Our target was an ester cyclase from unclassified Ignavibacteria, possibly a single domain of the protein.

Here is the target sequence: MSVQENLKIAKAFYDEFNNRNFANVQKLVDDNAELKLIPFNAKFTGKEGYLQLSQGWANAFPDGRCHVTNIAASEDGAVAEFAGRGTQTGTFMSPGGDIMPTGKRVDVPFCDVFKIKNGKIVSYNSYFDSATFMKQLGLIPEKV

And here is the starting nanobody, numbered sequentially along the chain: EVQLVESGGGLVQAGGSLRLSCVASGIDFSNSVMAWYRQPPGNERDWVATIFGPMTYYADSVKGRFTVSRDNAKNTLYLQMNSLEPEDTATYYCWDPWRKIWGQGTLVTVSS

The two are predicted to dock like this:
Amino acid sequence: MSVQENLKIAKAFYDEFNNRNFANVQKLVDDNAELKLIPFNAKFTGKEGYLQLSQGWANAFPDGRCHVTNIAASEDGAVAEFAGRGTQTGTFMSPGGDIMPTGKRVDVPFCDVFKIKNGKIVSYNSYFDSATFMKQLGLIPEKV
Amino acid sequence: EVQLVESGGGLVQAGGSLRLSCVASGIDFSNSVMAWYRQPPGNERDWVATIFGPMTYYADSVKGRFTVSRDNAKNTLYLQMNSLEPEDTATYYCWDPWRKIWGQGTLVTVSS
């Protein structure tokens, strides 16, 4: 697909998440898409999987926002860099485990890699430093 | 009512191994964050390891020698300690960061 179309899709992914318009993002997700949180080894599939992923973050961080700093697109997809910011006032639930509310604020850099085919996200890999995330939540010490 | 009970401590020669256990009662800690700390004689408690699902995190002083794991069916947290050094001498505690409860501790003494 066109670079401009893929750029718009990647931007919409974050804009619609930030506005909690999850159904609008589901329309951009292929029925068989693979969505992964790489540091947590967590996998989600399709439109339902997107909802599980997005609600997991939004439930844990009700004030959570993706502050996009850069997006690069190609004919095959996009890469986005953003700061994920929020305060964990809810439980973070994931297939691999749960983090009960810490009351702590996070500001963690992310890099997301999209594969896009025919205007639909078919692959989404989210990369971030899980040790930094855990340190900011107070679950491991900042300096050891 | 709610308790964490550590066991498996004892006297061991340098270079030896021990496996510590922490059994939870009155709570189910399946899928939650759990940690090990240790308190050397006359010192503050130091972080040793944290486990969250499949993810494990270690203090630099124990990386490569210690392994944290859990058995959710037995409600038990483990710490496998290999290549023990005299500096590992401490009382070892398991820690539930959500409920803010400590175990009673198990003493590990590593002789030279």
């Amino acid at each position: 697909m066109s670079v401009q179309e893929n750029l718009k899709i990647a931007k919409a992914f974050y804009d619609e998440f930030n506005n909690r318009n999850f159904a609008n993002v589901q329309k951009l997700v292929d029925d068989n898409a693979e969505l992964k949180l790489i540091p947590f080894n967590a996998k989600f599939t399709g439109k339902e999987g997107y909802l599980q992923l997005s609600q997991g973050w939004a439930n844990a961080f009700p004030d959570g926002r993706c502050h996009v700093t850069n997006i690069a697109a190609s004919e095959d997809g996009a890469v986005a860099e953003f700061a994920g910011r929020g305060t964990q006032t809810g439980t973070f639930m994931s297939p691999g485990g749960d983090i009960m509310p810490t009351g702590k604020r996070v500001d963690v850099p992310f890099c997301d890699v999209f594969k896009i085919k025919n205007g639909k996200i078919v692959s989404y890999n989210s990369y971030f430093d899980s040790a930094t995330f855990m340190k900011q939540l107070g679950l491991i010490p900042e300096k050891v | 009512e709610v308790q964490l009970v550590e066991s498996g401590g004892g006297l061991v020669q340098a270079g030896g191994s021990l496996r510590l256990s922490c059994v939870a009662s009155g709570i189910d800690f399946s899928n939650s964050v759990m940690a090990w700390y240790r308190q050397p004689p006359g010192n503050e408690r130091d972080w040793v390891a944290t486990i969250f699902g499949p993810m494990t995190y270690y203090a630099d002083s124990v990386k490569g020698r210690f392994t944290v794991s859990r058995d959710n069916a037995k409600n038990t947290l483990y710490l496998q300690m290999n290549s023990l050094e005299p500096e590992d001498t401490a009382t070892y505690y398991c820690w539930d960061p959500w409920r803010k409860i400590w175990g009673q501790g198990t003493l590990v003494t590593v002789s030279s």

All the structures and binding outcomes you will meet here came from a model, and none was measured.

We began with P54G, in the binder's CDR2, where the proline only grazed the target's F40 and G96. The replacement was evaluated for its effect on binding, and the predicted call was neutral. Glycine made no lasting contact with the target. The proline's rigid ring apparently contributed little, and the starting design remained the current lead.

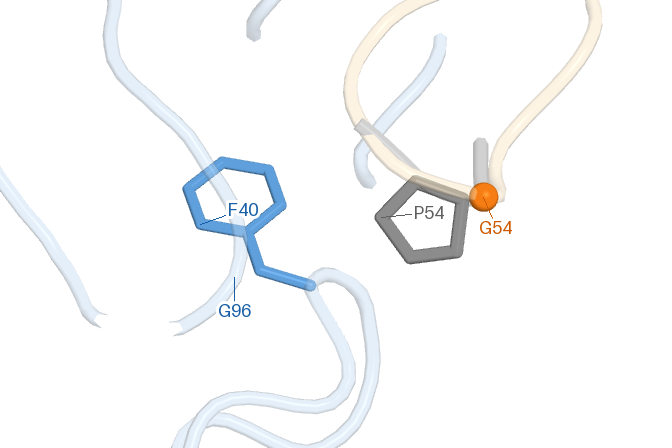
P54G is shown near target F40 and G96, with the old side chain in gray, the new one in orange and the target's residues in blue. Throughout, dashed lines are the polar contacts of just the one model drawn; some don't hold up in repeat predictions, and the text doesn't count them.

Next came V33A, in CDR1. The valine rested against two hydrophobic target residues, M134 and L139. With V33A in place, the binder was predicted to fall far short of the current lead. Alanine still reached L139 but lost M134, which suggested that valine's branches filled a space a lone methyl group could not. Valine stayed.

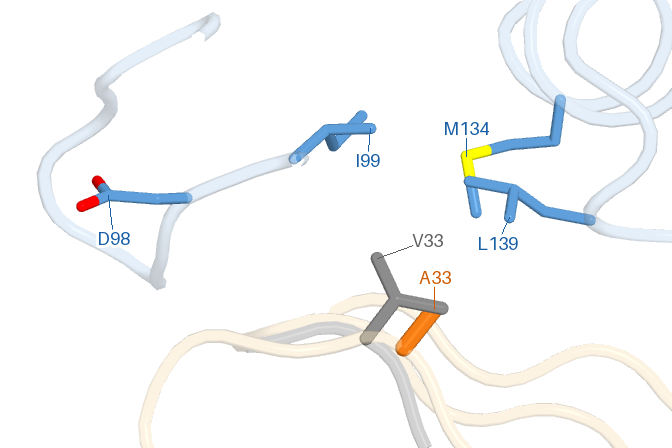
V33A is shown with target D98, I99, M134 and L139.

Round three tried M55A, in CDR2, where the methionine lay against the target's P39. The modelled hold on the target became tighter, and this design became the current lead. Alanine merely brushed P39 and F40, and the binder's F52 lost its contact with M134. Those contacts do not explain the gain, though perhaps a long, flexible methionine cost more to accommodate than it returned.

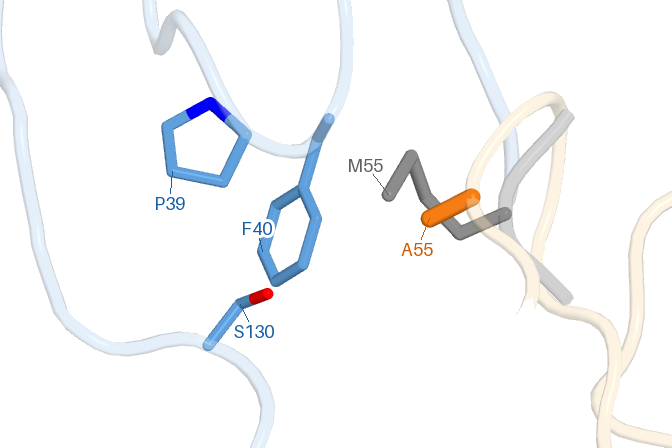
M55A is shown with target P39, F40 and S130.

With A55 carried forward, we came to F52L. This CDR2 phenylalanine nestled among the target's F40, F92, G97, D98 and I99. When the replacement was evaluated, the prediction was unfavorable. Leucine picked up M134 but let go of F92 and D98, while the binder's N31 lost touch with G97. A broad aromatic ring probably covered this patch better than a smaller, branched side chain, and F52 was kept.

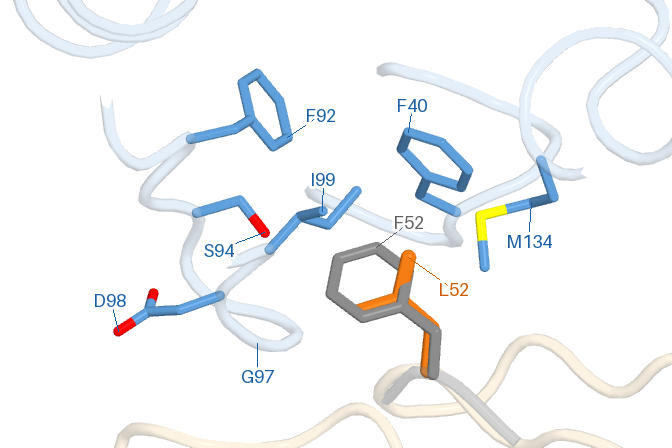
F52L is shown with target F40, F92, S94, G97, D98, I99 and M134.

Round five returned to CDR1 with V33S. In the current lead, the valine touched the target's I99 as well as M134 and L139. With serine in place, the binder was expected to underperform by a wide margin. Serine only skimmed D98, M134 and L139. It was polar where alanine was not, yet both fared badly, so the likely shared problem was the loss of hydrophobic bulk.

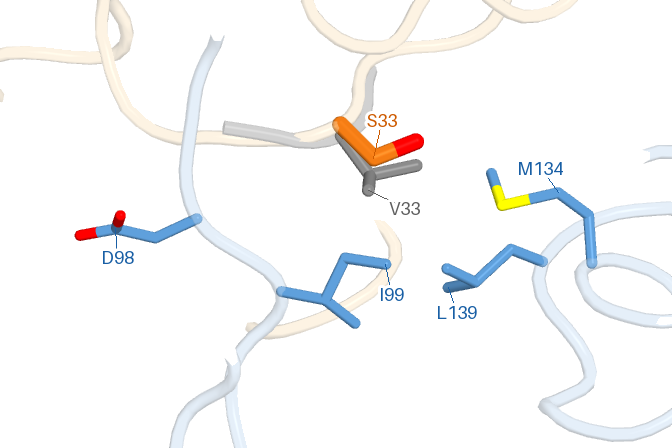
V33S is shown with target D98, I99, M134 and L139.

Then came G53V, at a CDR2 glycine that made only glancing contact with the target's G96. The computed grip was looser, and glycine stayed. Valine touched G96 just as faintly, so the contacts offered no explanation. One possibility is that a side chain branching so close to the backbone strained the loop.

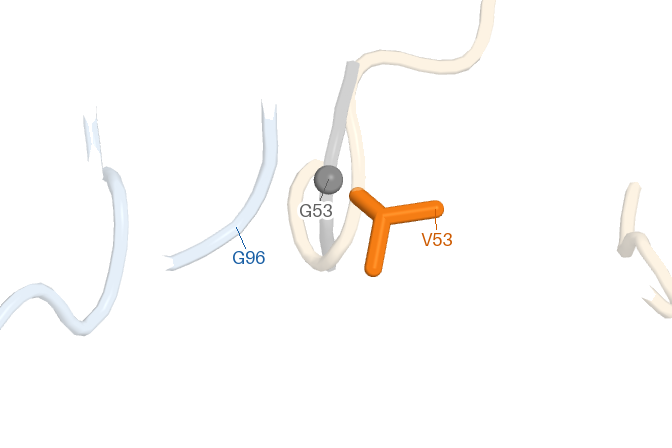
G53V is shown beside target G96.

Round seven tried N31R, in CDR1. The asparagine sat against the target's G97, and its backbone formed a hydrogen bond with the backbone of D98. The predicted verdict on binding was favorable, and this design took over as the current lead. Arginine kept those contacts, leaned on D98 and formed a salt bridge with it, and added hydrogen bonds to the backbone of S94 and P95. Its long, positively charged side chain seemed well matched to a stretch of target offering both an acidic group and backbone carbonyls.

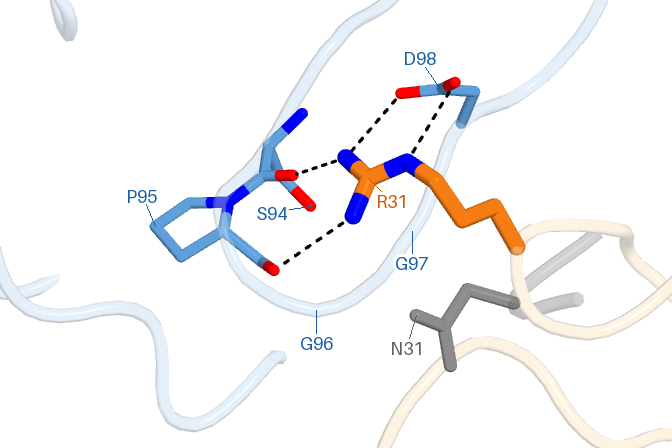
N31R is shown with target S94, P95, G96, G97 and D98.

Working now from the design with both A55 and R31, we had R31S, at the arginine that engaged the target's S94, P95, G97 and D98. With serine there, the binder was predicted to trail the current lead. Serine retained only a contact with D98, and the salt bridge and hydrogen bonds were gone. The binder's T50 gained a contact with I140, but that apparently could not make up for the lost reach and charge.

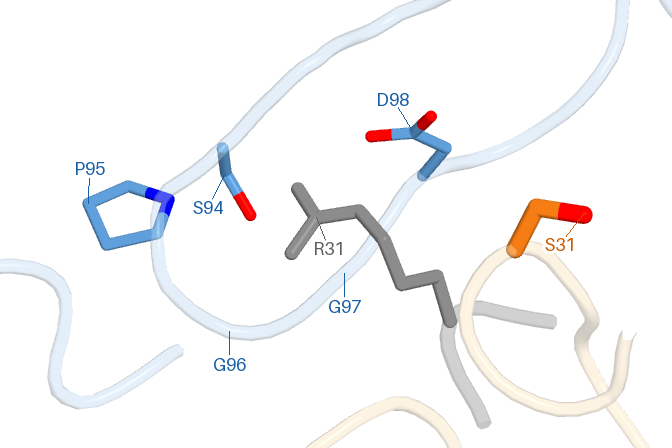
R31S is shown with target S94, P95, G96, G97 and D98.

R31Y followed, replacing the same arginine, with its salt bridge to the target's D98 and its bonds to S94 and P95. The modelled hold was weaker. Tyrosine preserved the backbone hydrogen bond to D98 and lay against G97, and the binder's T50 again met I140. But the salt bridge and the bonds to S94 and P95 disappeared, suggesting that size alone was no substitute for arginine's charged tip.

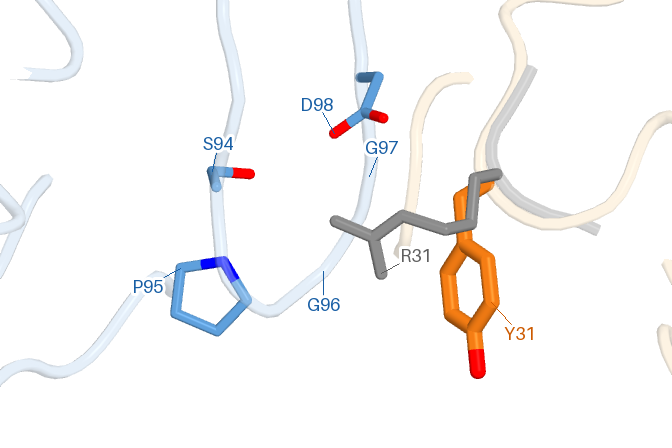
R31Y is shown with target S94, P95, G96, G97 and D98.

Round ten put R31V at that same contact with the target's S94 to D98 stretch. Evaluated for binding, it drew an unfavorable prediction. Valine touched both G97 and D98 and kept the backbone hydrogen bond, yet had no polar group to offer. Taken together, the variants at this position pointed to arginine's salt bridge and side-chain hydrogen bonds as its advantage, although they could not separate the two. R31 stayed.

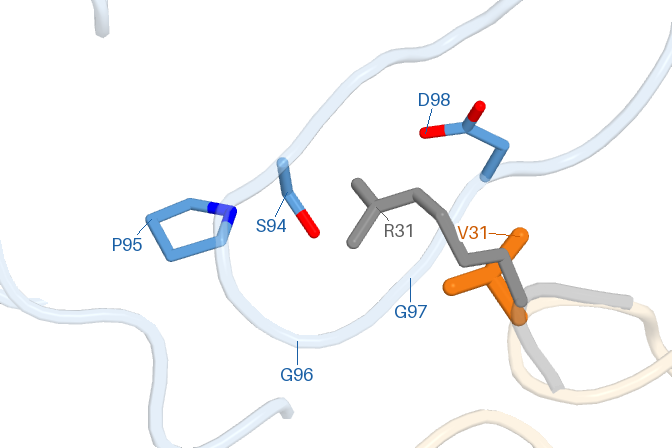
R31V is shown with target S94, P95, G96, G97 and D98.

We moved to CDR2 for T50W, where the threonine formed a hydrogen bond with the backbone of the target's L139. With tryptophan in place, the binder was predicted to do far worse than the current lead. The model could not settle on a reliable bound arrangement, so there were no new contacts to interpret. Plausibly, the large ring did not fit where a small threonine had approached the target's backbone, and T50 was retained.

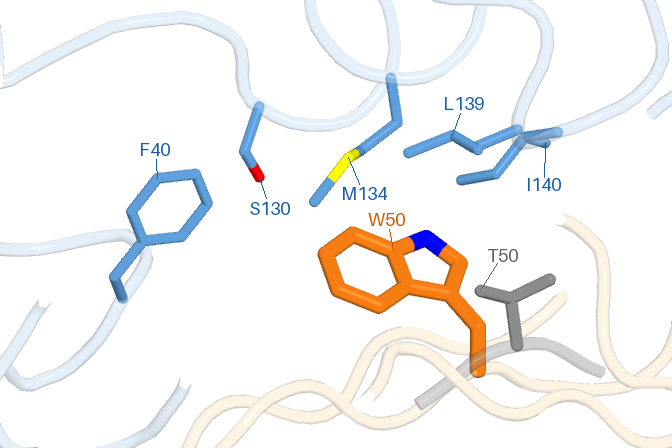
T50W is shown with target F40, S130, M134, L139 and I140.

Round twelve was P54Q. In the current lead, this proline rested against the target's N41. The computed hold came out neither tighter nor looser, so proline remained. Glutamine kept the contact and added a hydrogen bond to N41. Why did that not help? Perhaps a bond at an exposed site did little more than replace one with water. Along with the glycine result, this suggested a tolerant position.

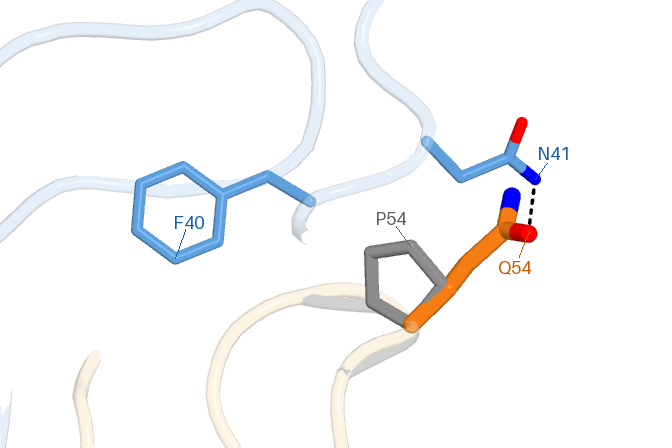
P54Q is shown with target F40 and N41.

Next door, G53N replaced the glycine that just brushed the target's G96. The predicted effect on binding was neutral, and the current lead was unchanged. Asparagine came lightly against G96 and G97 without forming a firm interaction. There was apparently room for a side chain here, but little for it to hold.

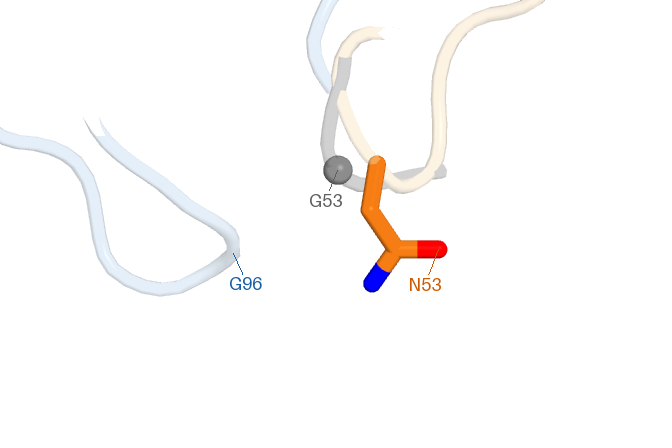
G53N is shown beside target G96.

G53S then took the same glycine, with its faint contact to the target's G96. With serine in place, the binder was expected to roughly match the current lead, so glycine stayed. Serine also grazed G96 and G97. Neither serine nor asparagine branches at its first side-chain carbon, which fits the idea that valine's shape was the trouble, although valine was tried before R31 was introduced.

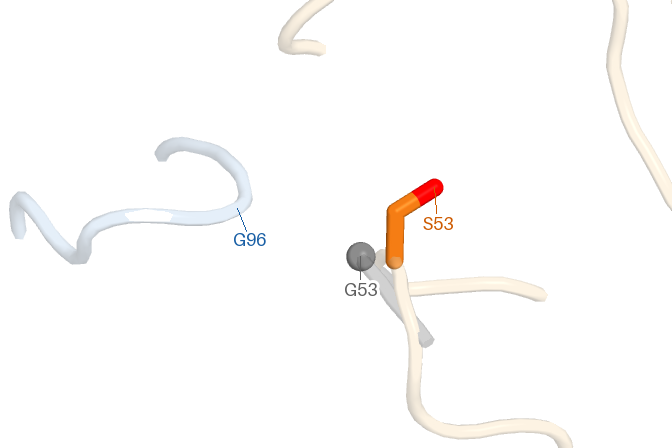
G53S is shown beside target G96.

Round fifteen brought Y57R, also in CDR2. The tyrosine formed a hydrogen bond with the target's S130 and lay across S130, A131, M134 and I140. The predicted hold was far looser, and tyrosine was kept. No trustworthy bound structure emerged for the arginine variant. A flexible, charged side chain was probably a poor stand-in for a flat ring on this largely hydrophobic surface.

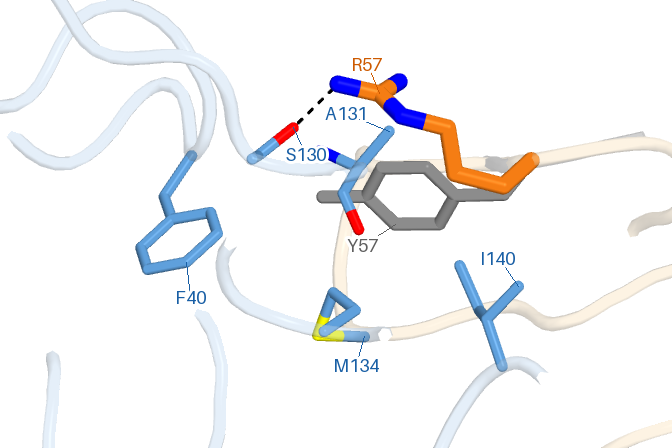
Y57R is shown with target F40, S130, A131, M134 and I140.

Y57L replaced that same tyrosine, which spanned the target's S130, A131, M134 and I140. On evaluation, the prediction was strongly unfavorable. Leucine reached only A131. Elsewhere, the binder's V33 and T50 both lost their interactions with L139, while its Y37 met P141 and T50 met I140, as though the binder had shifted. Hydrophobic character alone was apparently not enough, and tyrosine's ring, its hydroxyl or both seemed to steady the surrounding interface.

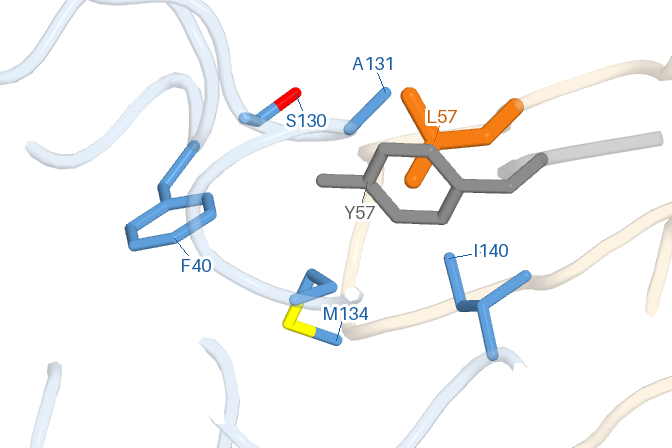
Y57L is shown with target F40, S130, A131, M134 and I140.

That left N31R/M55A as the best design overall. It was predicted to bind far better than the starting nanobody, and its interface was modelled with confidence.

Here is its sequence: EVQLVESGGGLVQAGGSLRLSCVASGIDFSRSVMAWYRQPPGNERDWVATIFGPATYYADSVKGRFTVSRDNAKNTLYLQMNSLEPEDTATYYCWDPWRKIWGQGTLVTVSS

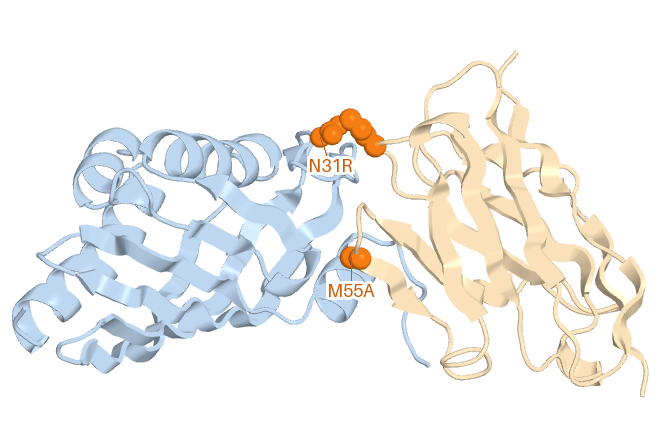
The whole final complex is shown with the target in pale blue, the binder in pale orange and the side chains that differ from the start as orange spheres.

So what did this target want from a binder? The predictions favored arginine at binder position 31, pairing with the target's D98 and bonding to the backbone of S94 and P95, next to an aromatic F52 covering F40, F92 and G97 through I99. On the hydrophobic surface around M134, L139 and I140, they favored valine's bulk at 33, a small hydrogen-bonding threonine at 50, and tyrosine at 57, which also bonded to S130. The binder's W47 met I140 and P141, P97 met L139, and W98 met M100 and P101, but these were never varied, so their importance went untested.

Elsewhere on the binder, the predictions preferred alanine to methionine at 55, accepted glycine or glutamine at 54, and tolerated serine or asparagine at 53. They argued against giving up the arginine at 31, leucine at 52 and valine at 53, and most strongly against shrinking V33, crowding position 50 with tryptophan, or trading Y57 for arginine or leucine.